The binder, a 119-residue nanobody, covers a surface formed by one face of a helix and the neighbouring C-terminal stretch of its target, an HTH cro/C1-type domain-containing protein. Nonpolar leucine and alanine side chains lie there among charged residues of both signs.

Target sequence: MKKVPDILSVFGDRVRELRQAKGLSQEGFATACGLDRTYISGIERGKRNVSLRNMKLIAHSLGVKLSTLVEGL

Starting nanobody: EVQLVESGGGVVQPGGSLRLSCAASGSAVSNYWMYWYRQAAGIERELIATILRDGTTLYVDSVKGRFTISRDNSENTMYLQMNSLRAEDTGLYYCAASLSYNGYKRKYWGQGTLVTVSS

Predicted structure:
Amino acid sequence: MKKVPDILSVFGDRVRELRQAKGLSQEGFATACGLDRTYISGIERGKRNVSLRNMKLIAHSLGVKLSTLVEGL
Amino acid sequence: EVQLVESGGGVVQPGGSLRLSCAASGSAVSNYWMYWYRQAAGIERELIATILRDGTTLYVDSVKGRFTISRDNSENTMYLQMNSLRAEDTGLYYCAASLSYNGYKRKYWGQGTLVTVSS
């Protein structure tokens, strides 16, 4: 019964939560990031191992620090 | 565990102001990401404002510039200052808190406080 949550799933849930906190659709968020909507969807579903550069771009687009985006991961 | 109780709802005319409170007990509000949601009749509950552990605030466009979320750690209370209220702001307002850490998705909810904006 011991689970270690997959970091990609935890990160994806975090990105979704922050996107929703700004009231952005996946399409609107992808446009703001300059990233593909399917890539954003894959991130949120925990299917993408996101590069540091893309994590920084995502944080900027969400209006949070990178340290806040990855807090507790 | 944290327990949340909202207060401050009421009836107000368009253009008016209200301040909602979300009093917490059982745990310090500073440990949580905290939220305000609202629910109009027949509509799904919508997230409108968020305050993160580091004090960063996030708003949906429909309330940005009119609503301000804040937290007073010494009073263990979160607030929502609502200005320039409109009829479409009418609804049941809920506070919520979560530990956004280590994959836990548990969210704690208050019972809600009613805001009615009517002419």

All structures and outcomes here are computed predictions, and experiments might show something different. Numbering runs sequentially along each chain and follows no antibody scheme.

At the start, the binder's W33, in CDR1, lies against the target's R14 and L18. In CDR2, L58 covers target A21 and K22, while R53 forms a salt bridge with target E71. CDR3 reaches target D13, R14, E17 and G72. Each round edits the template, meaning the best design so far, and is compared with it.

## Round 1: T50L and G103M

Are T50L and G103M likely to strengthen binding? No, they are predicted to weaken it, and the starting design remains the template.

T50 in CDR2 grazes the target's A21, and G103 in CDR3 grazes target P5 and V10. With larger side chains at both positions, the binder cannot be placed reliably. Crowding is plausible, but either edit could be responsible.

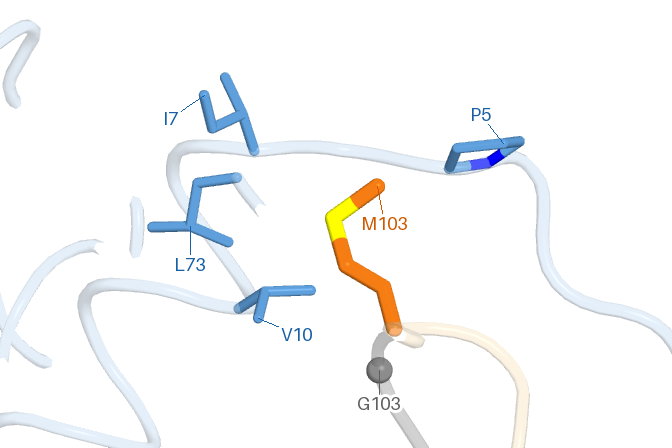
G103M beside target P5, I7, V10 and L73, with the old residue gray, the new side chain orange and the target's residues blue. Dashes in these pictures mark polar contacts in a single prediction; the discussion ignores those that don't recur across predictions.

## Round 2: R53K and S100K

Do R53K and S100K help or hurt? They help predicted binding, and both enter the template.

In CDR2, K53 keeps the salt bridge to the target's E71 and also rests against it. In CDR3, S100 hydrogen-bonds to target E17 and, through backbone, to R14. Lysine instead forms a salt bridge with E17, at the price of bringing its positive charge near R14. Binder N102 also gains a backbone hydrogen bond with target G72. The gain cannot be assigned to one edit.

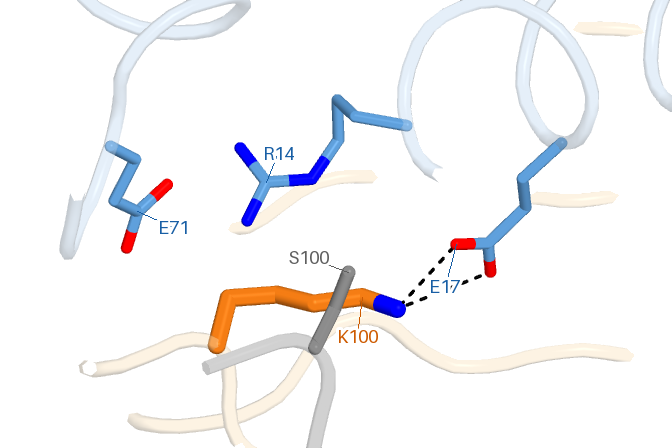
S100K with target R14, E17 and E71.

## Round 3: A28T and K100S

If A28T and K100S were the only differences from the template, would binding remain the same? No, it is expected to decrease, so neither is kept.

Position 28 in CDR1 has no lasting target contact as either residue. Serine at 100 gives up the salt bridge to target E17 and only brushes R14. Binder Y104 gains contact with target P5, but N102 loses its bond to target G72, and K105 its salt bridge to target D13. The CDR3 edit seems the likelier cause.

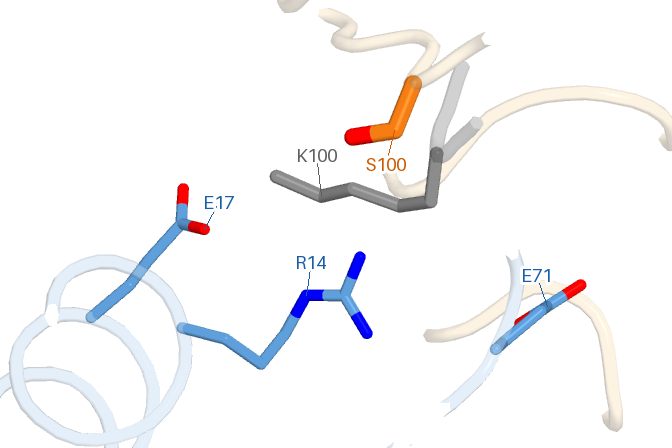
K100S with target R14, E17 and E71.

## Round 4: Y35P and Y59H

Are Y35P and Y59H likely to improve binding? No, the prediction is far weaker binding, and the template stands.

Y35 in CDR1 hydrogen-bonds to the target's E17, while Y59 in CDR2 lightly touches target A21 and K22. The variant has no dependable bound arrangement. Proline removes the bonding hydroxyl and may distort the backbone, though its effect is not separated from the histidine's.

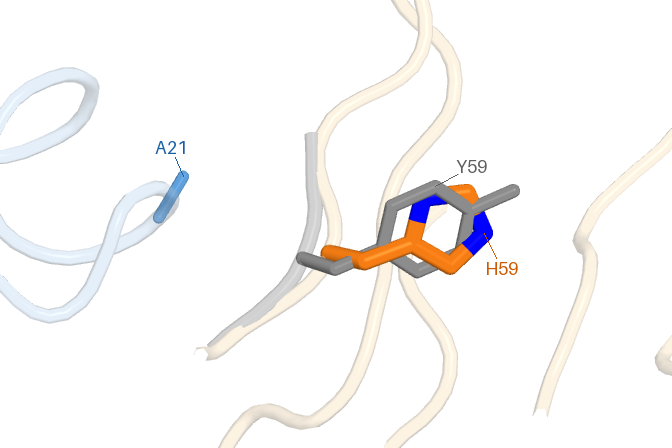
Y59H near target A21, with the variant laid onto the template's pose.

## Round 5: Y104R

Does Y104R help or hurt? It hurts modelled binding, so tyrosine stays.

Neither residue at this CDR3 position holds a steady contact with the target. Binder K100 no longer sits close to target R14, which should if anything ease repulsion. The contacts do not explain this result.

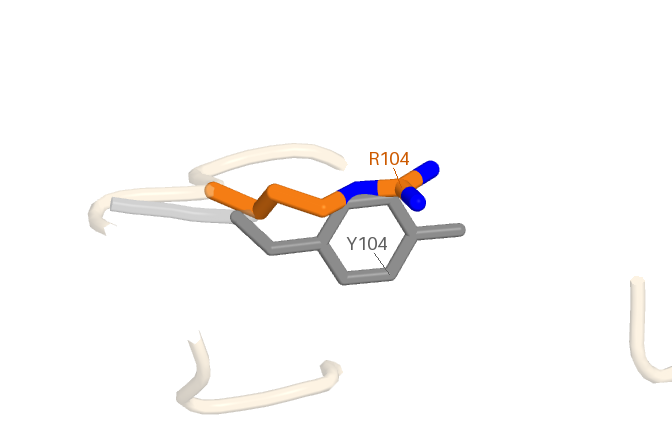
Y104R, with no target residue close enough to be drawn.

## Round 6: G103W and K105Y

With only G103W and K105Y changed, would binding stay the same? No, it is predicted to fall sharply, and both are dropped.

In the template's CDR3, G103 skims target P5, V10 and G72, and K105 pairs with target D13. The edits put a bulky ring where there was no side chain and remove the charge needed for that salt bridge. Either might explain why no convincing complex emerges.

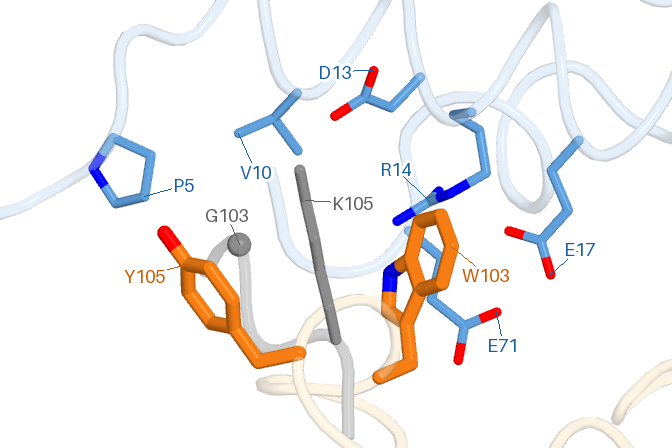
G103W and K105Y laid onto the template's pose, near target P5, V10, D13, R14 and E17.

## Round 7: K53R and L58K

Are K53R and L58K likely to strengthen binding? No, computed binding is much weaker, and the template is unchanged.

In CDR2, K53 pairs with target E71 and L58 lies on target A21 and K22. The variant finds no reliable position. Since arginine at 53 makes the same salt bridge in the starting design, suspicion falls on L58K, which replaces nonpolar packing with a positive charge beside a target lysine.

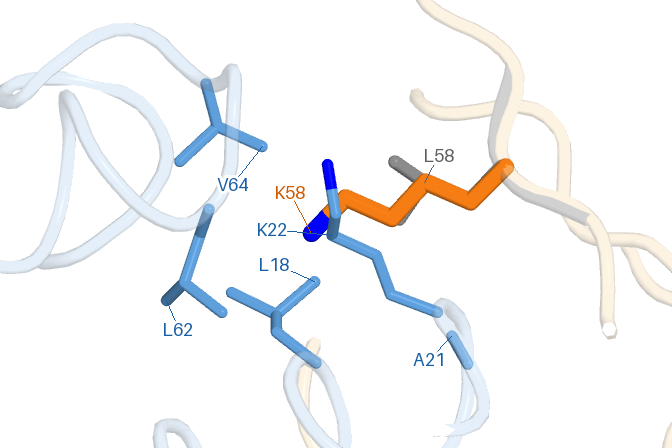
L58K laid onto the template's pose, among target L18, A21, K22, L62 and V64.

## Round 8: Y35N and N102F

Do Y35N and N102F help or hurt? They hurt in the prediction, and neither is carried forward.

Asparagine at 35 is shorter than tyrosine and only brushes the target's E17, without the hydrogen bond. In CDR3, F102 grazes target P5 and G72 and lacks the backbone bond that N102 makes to G72. Both lost bonds may matter, even though binder K100 is no longer close to target R14.

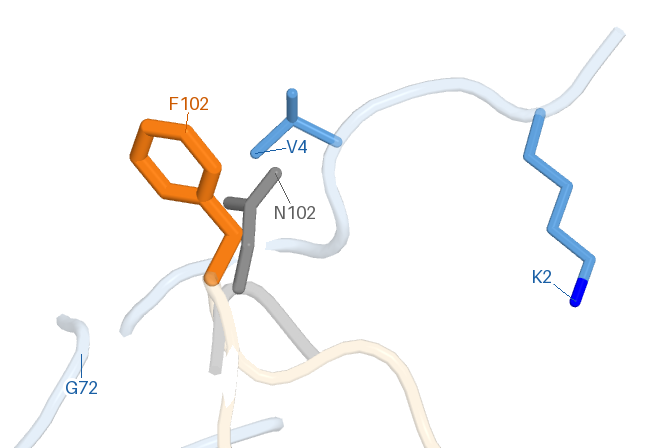
N102F with target K2, V4 and G72.

## Round 9: Y59W and K100N

If Y59W and K100N were the only changes, would binding hold steady? No, it is expected to decline, so the template stays.

Tryptophan at 59 touches target A21 and K22 as lightly as tyrosine does. N100 trades the salt bridge with target E17 for hydrogen bonds to E17 and R14, much like the starting serine. Binder K53 also loses its packing against target E71. The trade at 100 may be unfavorable, but it is not tested alone.

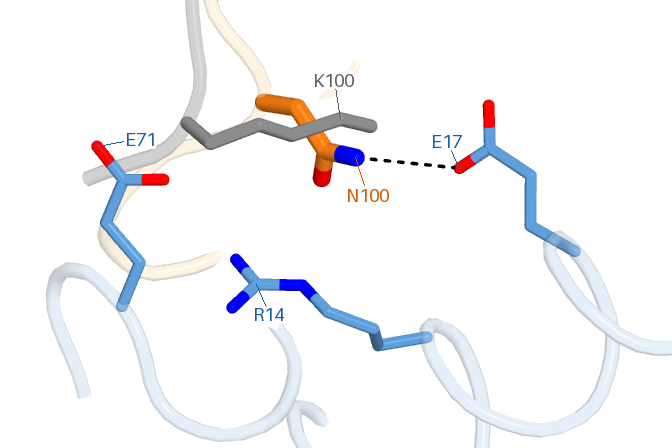
K100N with target R14, E17 and E71.

## Round 10: L58I and K105A

Are L58I and K105A likely to tighten binding? No, they are predicted to weaken it greatly, and both are discarded.

The variant cannot be placed with confidence. Isoleucine branches closer to the backbone than leucine and may fit target A21 and K22 differently, while alanine cannot replace the salt bridge from K105 to target D13. How the loss divides between them is unknown.

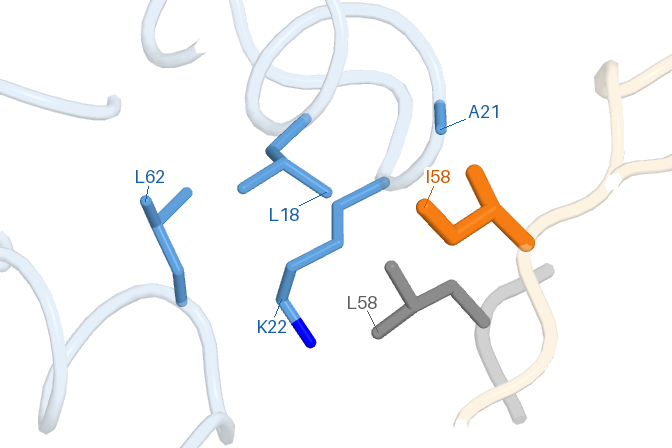
L58I with target L18, A21, K22 and L62.

## Round 11: N102F and G103Y

Do N102F and G103Y help or hurt? They hurt computed binding, and the template is retained.

N102 bonds to the backbone of target G72, and G103 lies lightly against target P5, V10 and G72. Neither aromatic replacement keeps a stable contact, and binder K105 loses its salt bridge to target D13. Two adjacent rings may keep CDR3 from settling on this surface.

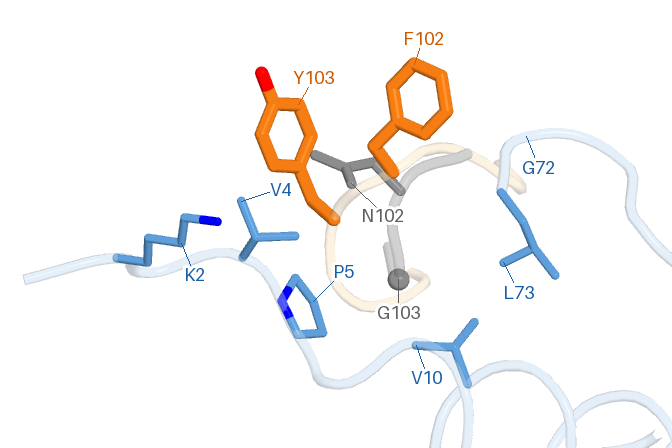
N102F and G103Y with target K2, V4, P5, V10, G72 and L73.

## Round 12: T56H and G103M

Would binding remain the same with only T56H and G103M? No, a large drop is predicted, and neither is adopted.

T56 in CDR2 just reaches the target's G63, and G103 makes its light contacts around target P5. The variant has no trustworthy pose. Every variant that enlarges 103 has fared worse, suggesting a need for glycine's small size or flexibility, although each carries a second edit.

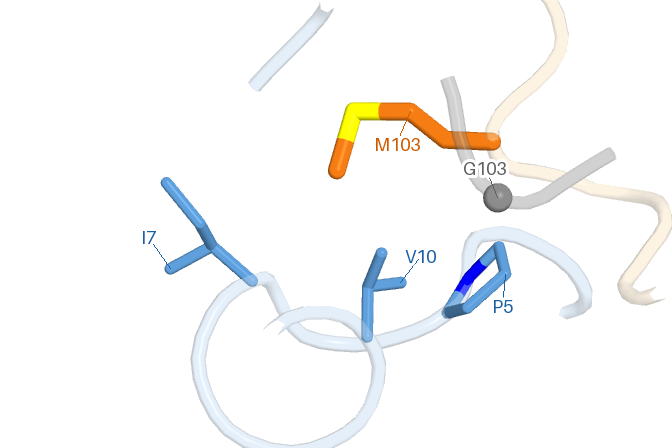
G103M with target P5, I7 and V10.

## Round 13: D54K

Is D54K likely to strengthen binding? No, it is expected to weaken it severely, so aspartate stays.

D54 in CDR2 hydrogen-bonds to the target's T68. With lysine there, no reliable complex is found. Beyond losing that bond, the edit puts a longer, positive side chain near target K65, so repulsion or poor fit may contribute.

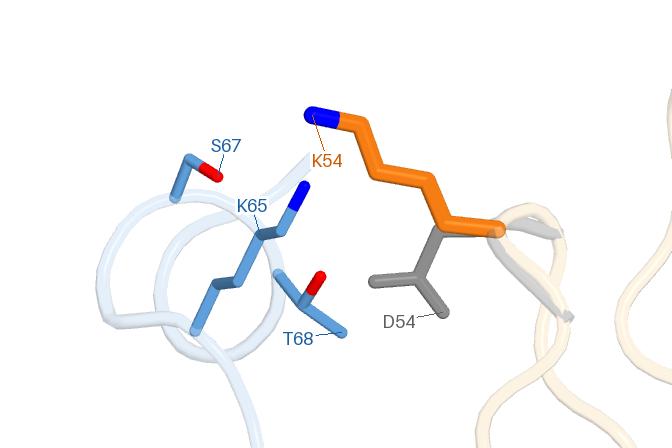
D54K laid onto the template's pose, near target K65, S67 and T68.

## Round 14: Y101N and N102F

Do Y101N and N102F help or hurt? Neither: predicted binding is about the same, and the template is not replaced.

Position 101 in CDR3 grazes the target's G72 as either residue. F102 this time keeps the backbone bond to G72 and adds nonpolar packing on target I7 and L73, with no net gain for the pair. That bond can evidently survive a change of side chain.

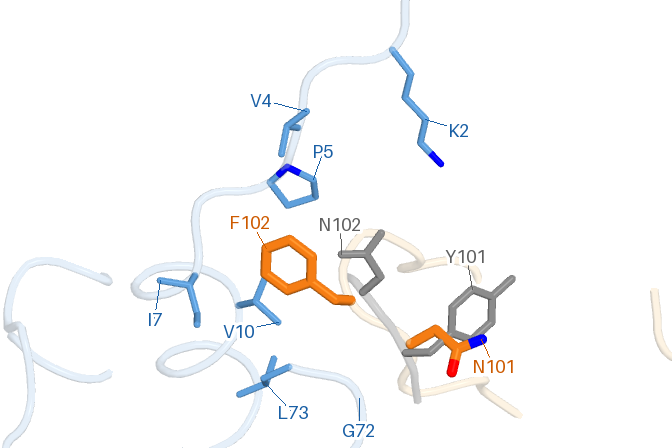
Y101N and N102F with target residues including P5, I7, G72 and L73.

## Round 15: W33Y and L52F

If W33Y and L52F were the only differences, would binding be unchanged? No, modelled binding falls steeply, and both are set aside.

W33 spreads across the target's R14, E17 and L18 and hydrogen-bonds to E71. L52 in CDR2 also rests on target L18. The edits shrink one side chain and enlarge the other around the same leucine, which may spoil the fit. No credible pose results.

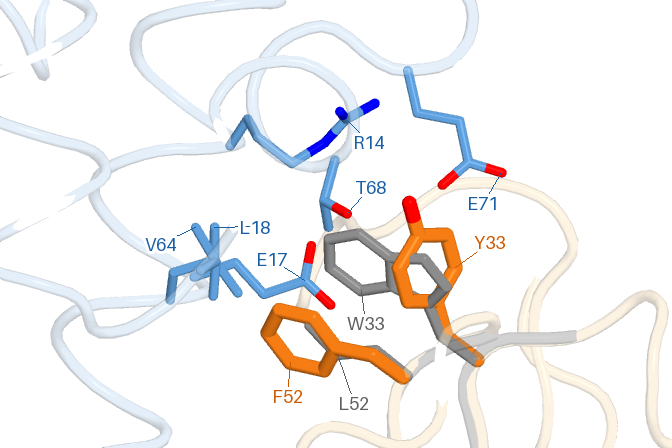
W33Y and L52F laid onto the template's pose, with target R14, E17, L18, V64, T68 and E71.

## Round 16: K100T

Is K100T likely to strengthen binding? Yes, it is predicted to, and this variant becomes the template.

Threonine gives up the salt bridge to target E17, but hydrogen-bonds to R14, where lysine brought a like charge, and packs against target G72. Binder G103 gains a backbone bond with G72, while Y104 settles on target P5 and bonds to the backbone of target K3. A small, neutral, branched residue seems to seat CDR3 better. This apparently outweighs losing the links from binder D54 to target T68 and from binder K105 to target D13.

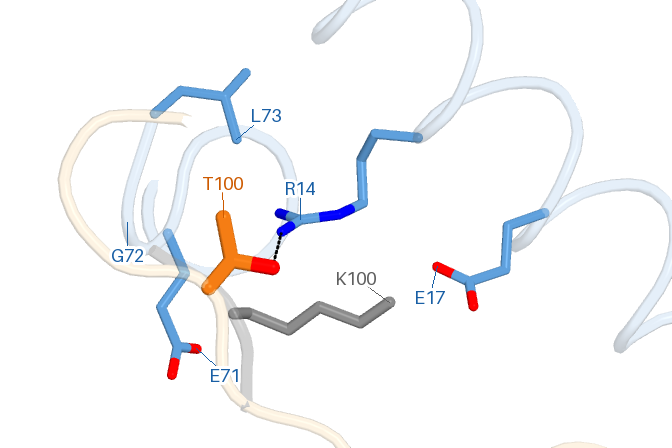
K100T with target R14, E17, E71, G72 and L73.

## Round 17: W33Y

Does W33Y alone help or hurt? It hurts predicted binding badly, and tryptophan stays.

In this template, W33 lies against target R14, L18 and T68 and hydrogen-bonds to E71. Tyrosine is enough to leave the binder without a dependable pose. Its single ring probably cannot supply both the broad surface and the hydrogen-bond geometry of tryptophan.

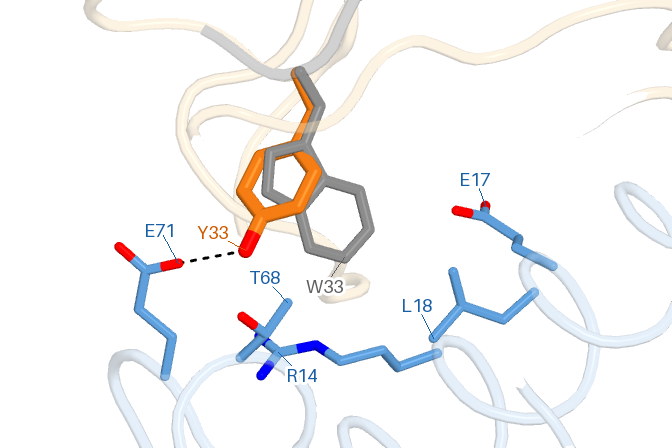
W33Y with target R14, E17, L18, T68 and E71.

## Round 18: K53R and Y101T

With K53R and Y101T as the only changes, would binding remain the same? No, it is expected to increase, and both join the template.

R53, like lysine, rests on the target's E71 and forms a salt bridge with it. T101, like tyrosine, only brushes target G72. Arginine can engage a carboxylate through two nitrogens, but these unchanged contacts neither explain the gain nor show which edit supplies it.

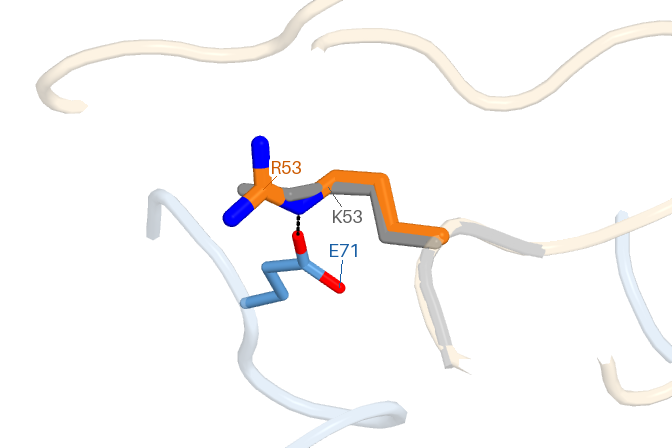
K53R with target E71.

## Round 19: L58V and Y104D

Are L58V and Y104D likely to strengthen binding? No, the prediction is far weaker binding, and the template stands.

V58 still covers target A21 and K22. Aspartate at 104, however, loses tyrosine's packing on target K2 and P5 and its bond to the K3 backbone. The binder shifts: W33 loses target T68 and E71, V60 leaves target G23, and binder K64 approaches the like charge of target K22. New packing by binder L52 on target L18 and D54 on target T68 does not compensate. Losing the ring may drive the shift, though the shorter valine could contribute.

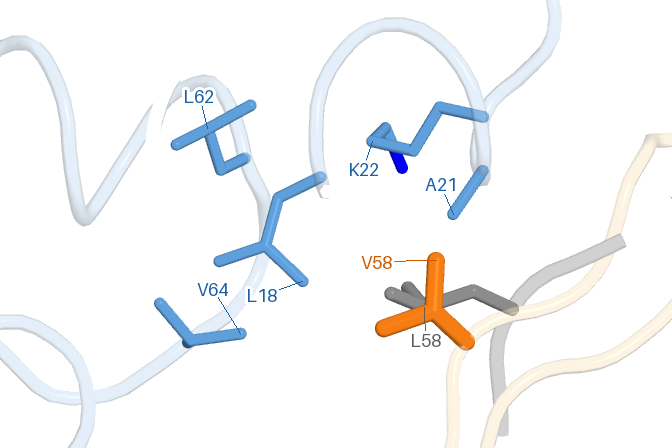
L58V with target L18, A21, K22, L62 and V64.

## Which design ranks highest?

The round 18 design leads the series and ranks far above the start, with a moderately confident predicted interface. It differs from the start by S100T and Y101T, position 53 having returned to arginine.

Its sequence: EVQLVESGGGVVQPGGSLRLSCAASGSAVSNYWMYWYRQAAGIERELIATILRDGTTLYVDSVKGRFTISRDNSENTMYLQMNSLRAEDTGLYYCAASLTTNGYKRKYWGQGTLVTVSS

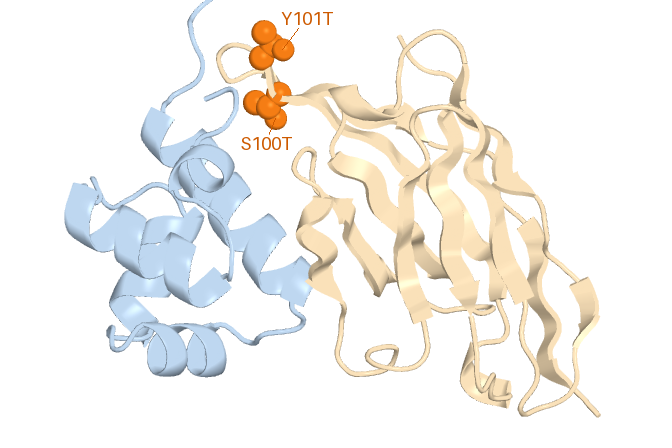
The whole final complex, with the target pale blue, the binder pale orange and the side chains changed by S100T and Y101T as orange spheres.

## What does this target want from a binder?

The predictions favor tryptophan at binder position 33, covering target R14, E17, L18 and T68 and bonding to E71. Nonpolar side chains extend that contact, with L47 on target A21, L58 on target A21 and K22, and V60 on target G23. The target's glutamates take positive or hydrogen-bonding partners: binder R53 for E71, and binder Y35 and K105 for E17.

In CDR3, they favor threonine at 100 beside target R14, a backbone at 102 and 103 that can bond to target G72, and tyrosine at 104 against the target's N-terminal loop. The side chains at 101 and 102 appear more tolerant.

Single edits argue against tyrosine at 33, lysine at 54 and arginine at 104. Paired edits suggest, less firmly, avoiding bulk at 103, a charge or altered branching at 58, and the loss of Y35, Y104 or K105.